User: What surface of the bacterial toxin HigB-1 does this nanobody design cover?

Target: MIQSFADKDSRAFFEGKRVRRLERVAGPLVRKLTQLDEADELRDLASVPGNRLERLHTGEYSIRVNQQMRIVFRWTDEGPSHVKVEDYH

Starting nanobody: EVQLVESGGGLVQPGGSLRLSCAASGGTISSYIIGWFRQAPGKEREFVAAILASSGSTAYADSVKGRFTISADNSKNTAYLQMNSLKPEDTAVYYCAKGLAGFGDDWGQGTLVTVSS

Structure prediction before any mutation:
């Protein structure tokens, strides 16, 4: 279960609010955030090929939303934390 | 705050169709992302489909893509899940929620869909 968000837009979107910068990816983003919220361990995320789970040099992890956007998060014993949706270009 | 009520479930044969409704009150669905989720006996709740009611942007779980269609009618303040080509594996209680419902435990009673010969 997602423990926390790193920015207001990502939190607002997860709570179901309209977020202008995320509108074009809203559908895929709901799907990916649901997968992240339901994950019990990183293996659950890694088993989905489209996620392209990656460990960043910061120690955070990422899963892909589309060619332009990703979800970055820390993995803790309680679940993902400091979740943010960002453009990686 | 917005309240969502599911309806339209029932018993249907494999290959059949049903349309579920998610009626909203106390708020306007065009301000929210509306999601459908389902829970089969002994399984965890899973994502089915979502719509951003203001733009019509949608997403589907891979297991239902091509068979299910989510839509919204803003004039009726209602979202719909049209389920076609139903399979026994689609048997579940179906829930609608605003957003992903991860922080608000706003799950309603749901509506039971049974796909059985």
């Amino acid at each position: 279960m997602i423990q926390s968000f790193a920015d207001k837009d990502s939190r607002a979107f997860f709570e179901g609010k309209r977020v202008r910068r995320l509108e074009r990816v809203a559908g895929p983003l709901v799907r990916k955030l649901t997968q992240l919220d339901e994950a019990d361990e990183l293996r659950d995320l890694a088993s989905v090929p489209g996620n392209r789970l990656e460990r960043l040099h910061t120690g955070e992890y990422s899963i892909r939303v589309n060619q332009q956007m990703r979800i970055v998060f820390r993995w803790t014993d309680e679940g993902p934390s400091h979740v943010k949706v960002e453009d990686y270009h | 705050e917005v309240q969502l009520v599911e309806s339209g479930g029932g018993l249907v044969q494999p290959g059949g169709s049903l349309r579920l409704s998610c009626a909203a009150s106390g708020g306007t669905i065009s301000s929210y992302i509306i999601g459908w989720f389902r829970q089969a006996p002994g399984k965890e709740r899973e994502f089915v489909a979502a719509i951003l009611a203001s733009s019509g942007s949608t997403a589907y779980a891979d297991s239902v893509k091509g068979r299910f269609t989510i839509s919204a009618d803003n004039s009726k303040n209602t979202a719909y899940l049209q389920m076609n080509s139903l399979k026994p594996e689609d048997t579940a209680v179906y829930y609608c929620a605003k957003g992903l419902a991860g922080f608000g435990d706003d799950w309603g009673q749901g509506t039971l869909v049974t796909v059985s010969s």

Reply: The site in question is a largely helical patch, bordered by a loop and the toxin's N terminus. Nothing here is measured: every structure and outcome comes from a predictive model. Residues are numbered sequentially along each chain, without an antibody numbering scheme.

User: Compare G102Y, in CDR3, with the starting design. Which binds more tightly?

Reply: Neither; the predictions look equivalent. The model cannot place the starting nanobody reliably, and an aromatic ring in place of glycine doesn't change that.

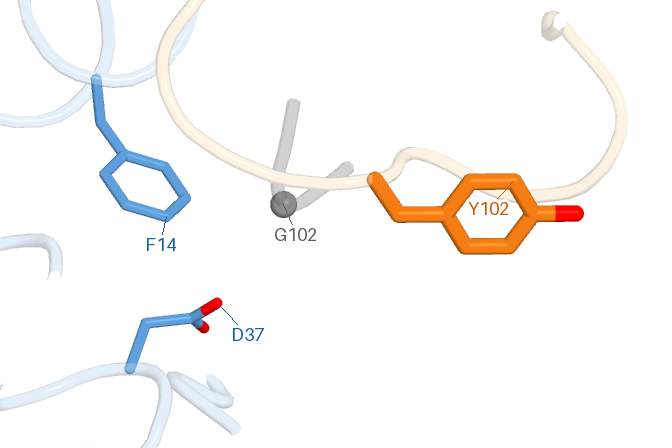
G102Y near target F14 and D37, with the old side chain gray, the new one orange and target residues blue. Throughout, dashed lines are the polar contacts of just the one model drawn; a bond that most other predictions lack is treated as absent in the text.

User: What's the effect of Y32F in CDR1?

Reply: Neutral, as predicted. Removing the hydroxyl leaves the docking just as uncertain, so there are no dependable contacts to compare.

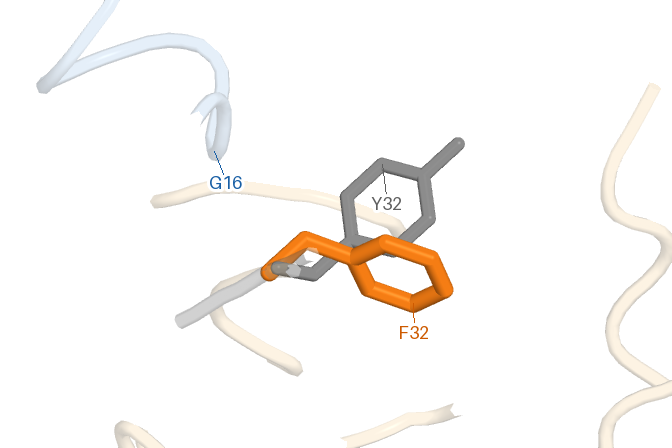
Y32F near target G16.

User: Is S57P in CDR2 an upgrade?

Reply: No, it's a predicted sideways move. Proline rests against target G27, where serine had no reliable placement, but the starting design remains the current lead.

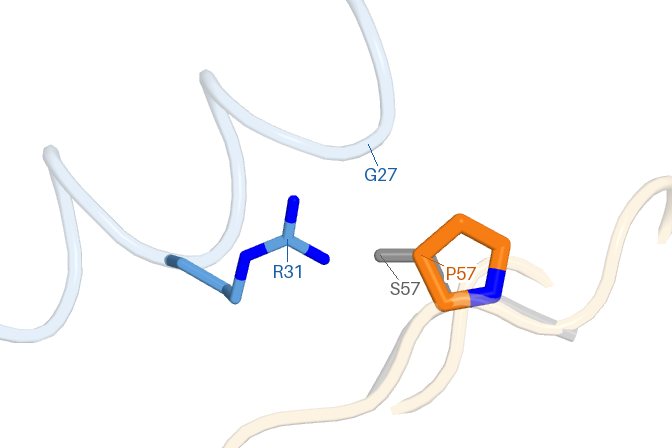
S57P near target G27 and R31, with the old binder overlaid on the new pose.

User: What do A101S and G102R, both in CDR3, do to the strength of the complex?

Reply: They greatly strengthen the modelled complex. A defined pose emerges, with S101 against target F14 and R102 in a salt bridge with target D37. That charge pairing is a plausible anchor, though this step cannot divide the credit. Both mutations carry forward into the current lead.

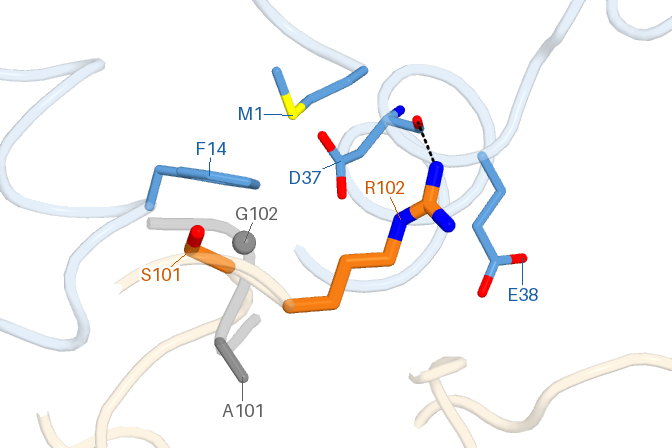
G102R and A101S with target M1, F14, D37 and E38.

User: Does L100E in CDR3 weaken the interaction?

Reply: Yes, the predicted interaction weakens sharply. Leucine nestles against target F14 and V30 and makes a backbone hydrogen bond with F14. With glutamate the pose becomes unreliable, probably because this hydrophobic patch cannot compensate a charge stripped of water.

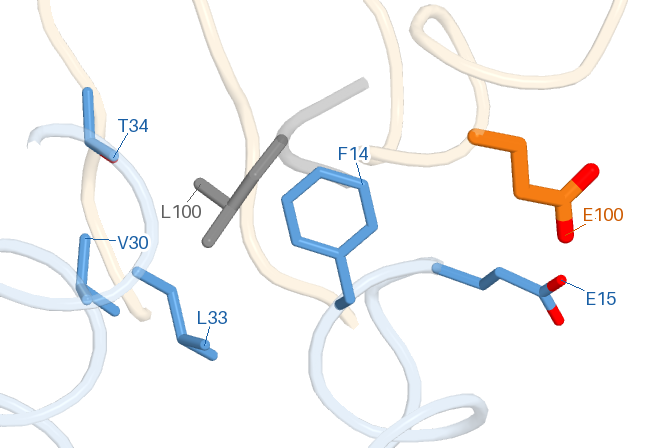
L100E, overlaid on the earlier design's pose, with target F14, E15, V30, L33 and T34.

User: Which binds more tightly, the current lead or a variant with A50M in CDR2 and G99D in CDR3?

Reply: The current lead is predicted to, by far. A50 grazes target V30, and G99 lies lightly against target F14, E15 and G16. The variant has no settled placement. Either larger side chain could crowd the interface, and aspartate might also repel E15.

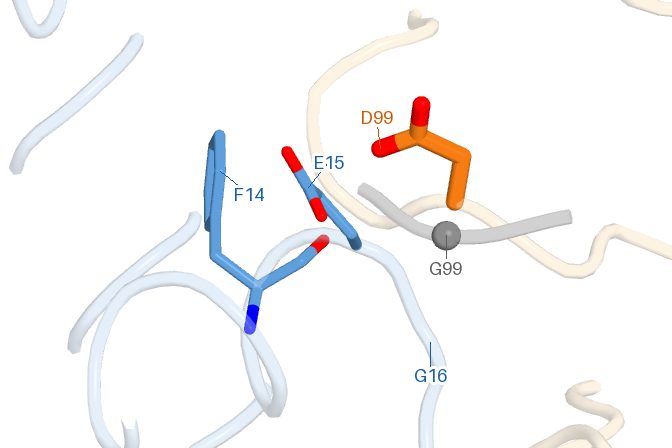
G99D with target F14, E15 and G16.

User: And the effect of T58Y in CDR2 with S101Y in CDR3?

Reply: Strongly negative in the prediction. T58 only brushes target R31, while S101 lies against target F14. With both tyrosines, the model no longer docks the binder convincingly. A rigid ring may fit poorly at either position.

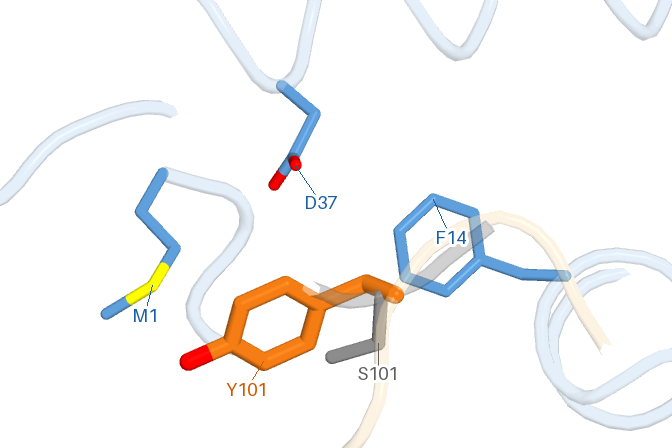
S101Y with target M1, F14 and D37.

User: Is S31P with I33L, both in CDR1, an upgrade?

Reply: No, the computed binding moves sideways. Leucine keeps isoleucine's contacts with target F13, G16 and V30, including the backbone hydrogen bond to G16, as suits a similar hydrophobic side chain. P31 adds a backbone hydrogen bond with target R18, which serine only skims. Binder L52 gains target E23, while binder A59 loses target R31. Neither mutation is kept.

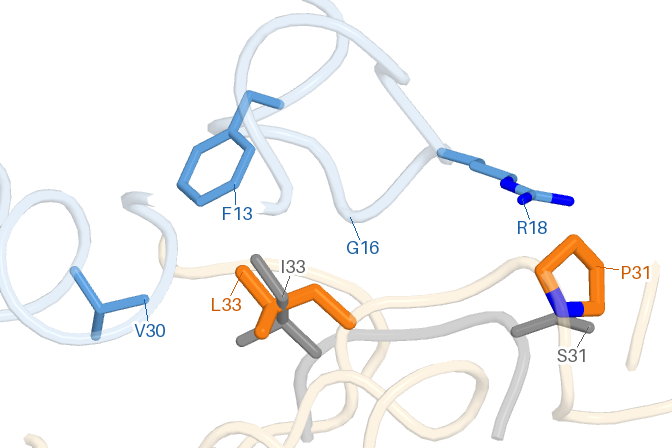
I33L and S31P with target F13, G16, R18 and V30.

User: What does S57I in CDR2 do to the complex?

Reply: It strengthens the predicted complex and joins the current lead. Serine hardly reaches target G27, whereas isoleucine settles against target A26, where the helix's small side chains probably leave room for a hydrophobic group. Elsewhere, binder F47 gains target V30, binder L100 gains target F13, and binder S54 hydrogen-bonds to target R18, although binder A59 leaves target R31.

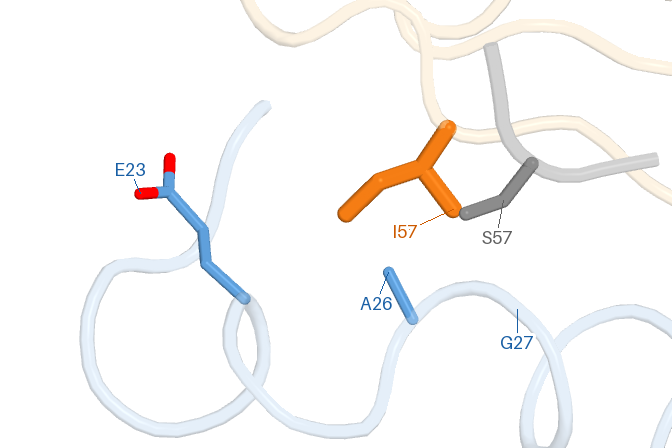
S57I with target E23, A26 and G27.

User: Do K98N and R102Y in CDR3 weaken the interaction?

Reply: Yes, severely, according to the model, and the pose becomes uncertain. K98 lies against target G16. R102 forms a salt bridge with target D37, hydrogen-bonds to its backbone and touches target E38. Tyrosine cannot supply that charge pairing, a likely cause, though shortening K98 may also matter.

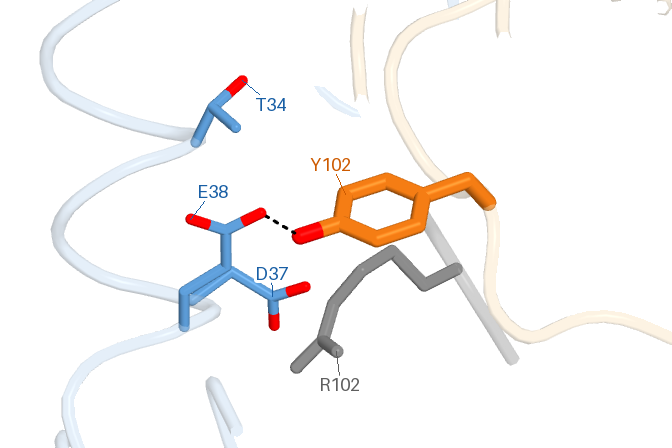
R102Y with target T34, D37 and E38.

User: Compare L100M plus S101V, in CDR3, with the current lead. Which holds the target more tightly?

Reply: The current lead, by a wide predicted margin. Leucine contacts target F13, F14, V30 and L33; methionine reaches only V30 and T34 and lacks the backbone bond to F14. V101 keeps target F14 and adds D37. Binder I33 loses its packing against target G16, and binder L52 and I57 leave target A26, despite new contacts with target R18 and F5. Hydrophobicity alone seems insufficient at 100, though valine may share the blame.

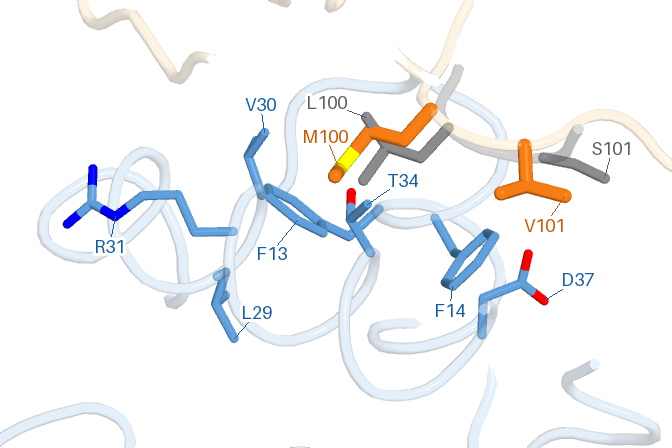
L100M and S101V with target F13, F14, L29, V30, R31, T34 and D37.

User: What's the effect of S30G in CDR1 with R102N in CDR3?

Reply: Negative, with a large predicted loss. Glycine gives up serine's faint contact with target R18. The short, neutral asparagine only grazes target D37, without arginine's salt bridge or hydrogen bond, and binder K98 loses target G16. Position 102 looks the likelier cause, since it has more to lose.

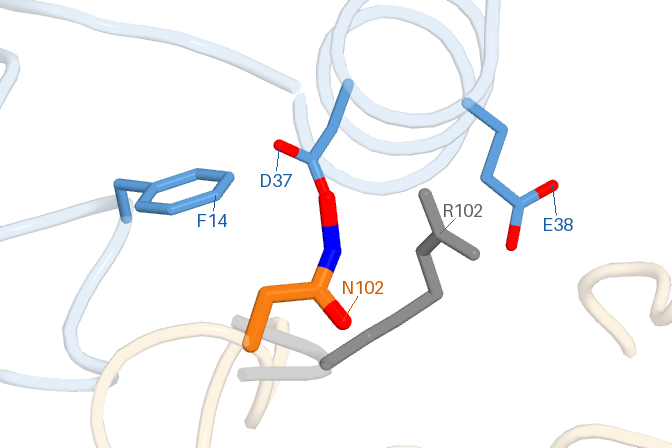
R102N with target F14, D37 and E38.

User: Is I33V in CDR1 with A59L in CDR2 an upgrade?

Reply: No, it's a steep predicted downgrade. I33 contacts target F13 and G16, and A59 sits against target V30; the variant has no dependable pose. Valine may underfill its site, or leucine may crowd the helix, and this step cannot distinguish the two.

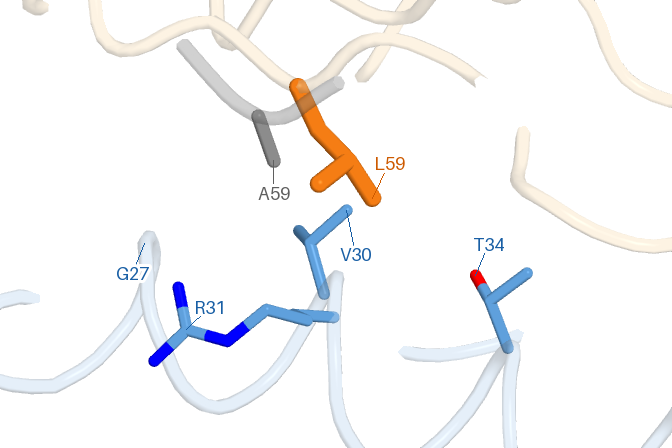
A59L with target G27, V30, R31 and T34.

User: What do S54E in CDR2 and S101Y in CDR3 do to the complex?

Reply: They weaken it greatly in the model. S54 hydrogen-bonds to target R18, and S101 touches target F14. Glutamate could in principle pair with R18, yet no trustworthy pose remains. Both variants containing Y101 fare badly, which casts suspicion on it, but neither tests it alone.

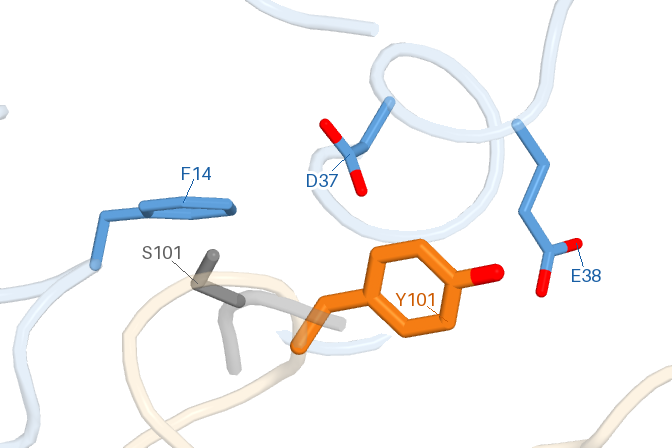
S101Y with target F14, D37 and E38.

User: Do S31T in CDR1 and L100I in CDR3 weaken the interaction?

Reply: Yes, the expected loss is large. Isoleucine keeps target F14, V30 and L33 but loses F13 and the backbone bond to F14. Binder R102 trades its bonds to target D37 for a salt bridge with E38. New hydrogen bonds, from T31 to target R18 and binder S101 to D37, don't compensate, nor does binder A59 reaching target G27. Branching nearer the backbone at 100 may shift the loop, though that mutation isn't isolated.

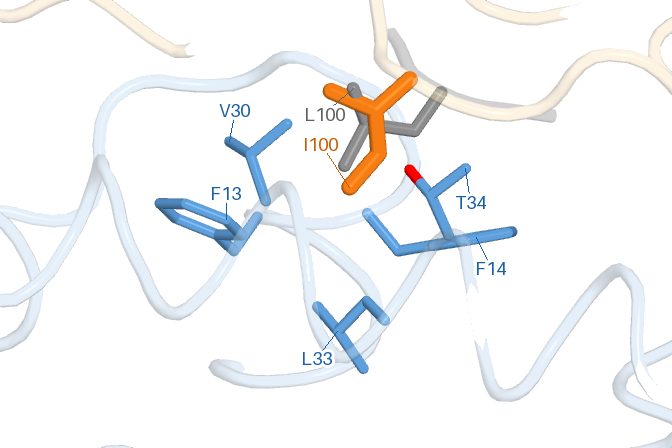
L100I with target F13, F14, V30, L33 and T34.

User: Which binds more tightly, the current lead or a variant with S31E in CDR1 and F103R in CDR3?

Reply: The variant is predicted to, and it becomes the current lead. Like serine, E31 skims target G16, K17 and R18; like phenylalanine, R103 lies against target M1. Binder L100 adds target T34, and binder R102 adds M1. Glutamate near basic residues and arginine near the acidic patch could help electrostatically, but neither forms a salt bridge, so the cause is uncertain.

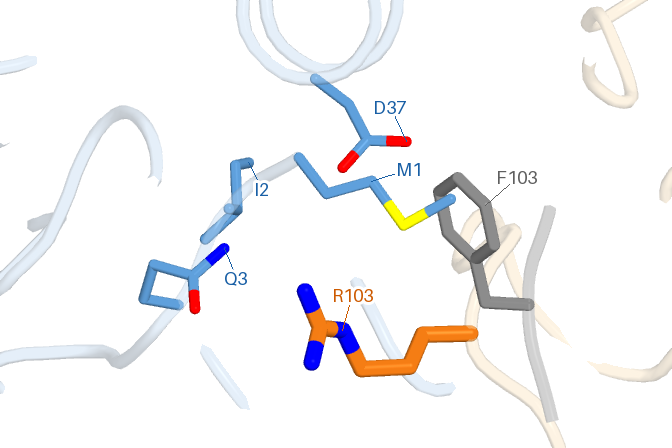
F103R with target M1, I2, Q3 and D37.

User: What's the effect of S101K in CDR3?

Reply: Neutral, by prediction, so serine stays. Lysine contacts target F14 just as serine does. The position evidently tolerates a long side chain, perhaps because a flexible one can turn its charge toward water.

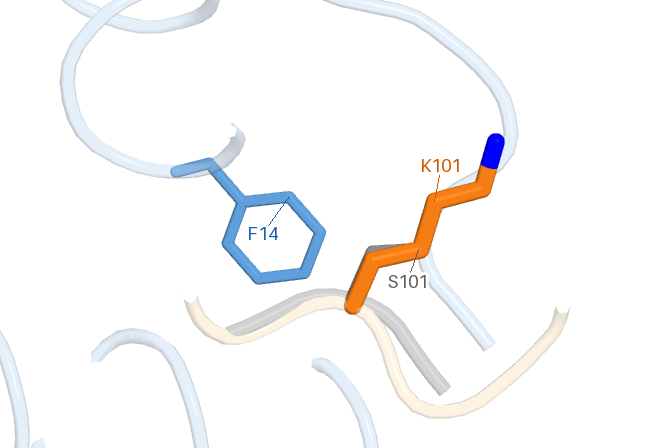
S101K with target F14.

User: Is S54P in CDR2 with R103K in CDR3 an upgrade?

Reply: No, the modelled binding is about level, and neither is kept. Proline still touches target R18 but loses serine's hydrogen bond. Lysine retains the positive charge and the contact with target M1, adding a hydrogen bond to target I2's backbone. Binder R102 gains packing against target D37, while binder K98 loses target G16. These changes may offset each other.

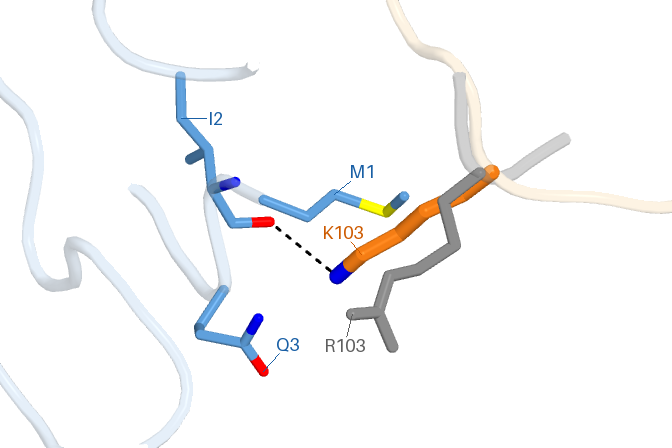
R103K with target M1, I2 and Q3.

User: What do R102E and R103M in CDR3 do to the complex?

Reply: They weaken the predicted complex dramatically. Methionine preserves the contact with target M1, but glutamate replaces the salt bridge to target D37 with a like charge nearby. Binder F47 loses its hydrogen bond with target E38, and binder L100 loses target T34. Repulsion is the natural inference, although removing the charge at 103 may contribute.

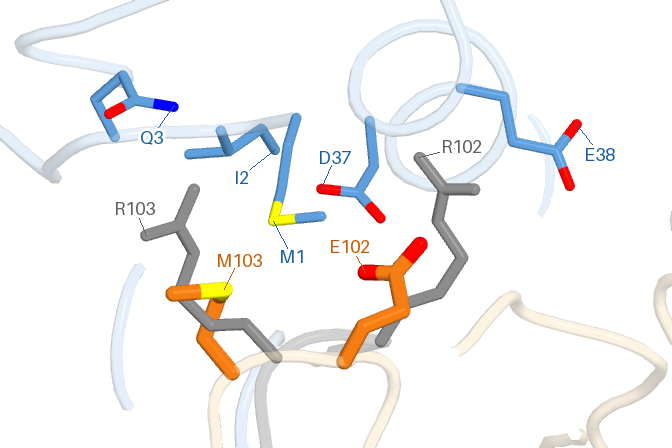
R102E and R103M with target M1, I2, Q3, D37 and E38.

User: Which design is best overall?

Reply: The one carrying S31E, S57I, A101S, G102R and F103R. Its interface is modelled with confidence, and its predicted binding is far better than the start's.

Final nanobody: EVQLVESGGGLVQPGGSLRLSCAASGGTISEYIIGWFRQAPGKEREFVAAILASSGITAYADSVKGRFTISADNSKNTAYLQMNSLKPEDTAVYYCAKGLSRRGDDWGQGTLVTVSS

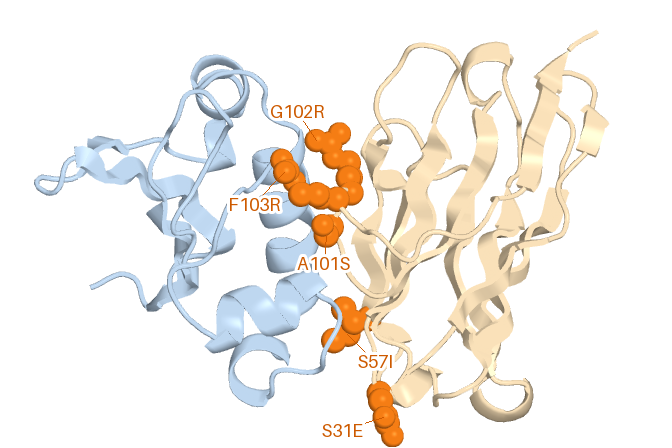
The final complex, with the target pale blue, the binder pale orange and side chains that differ from the start as orange spheres.

User: What does this target want from a binder?

Reply: The predictions favor a hydrophobic center with a positive charge beside it. Binder L100 fits against target F13, F14, V30, L33 and T34, with a backbone bond to F14, while binder R102 pairs with target D37.

Around that center, they favor isoleucine or leucine at binder 33, against target F13 and G16, and isoleucine at 57, against target A26. Binder F47, L52 and A59 extend the cover along the helix, while S54 and K98 meet the target's loop. Serine or lysine suits 101, and arginine or lysine appears to suit 103, beside target M1.

The clearest thing to avoid is glutamate at 100. Paired mutations also argue, less directly, against methionine or isoleucine there, a neutral or acidic residue at 102, tyrosine at 101, and more bulk at 50, 59 or 99.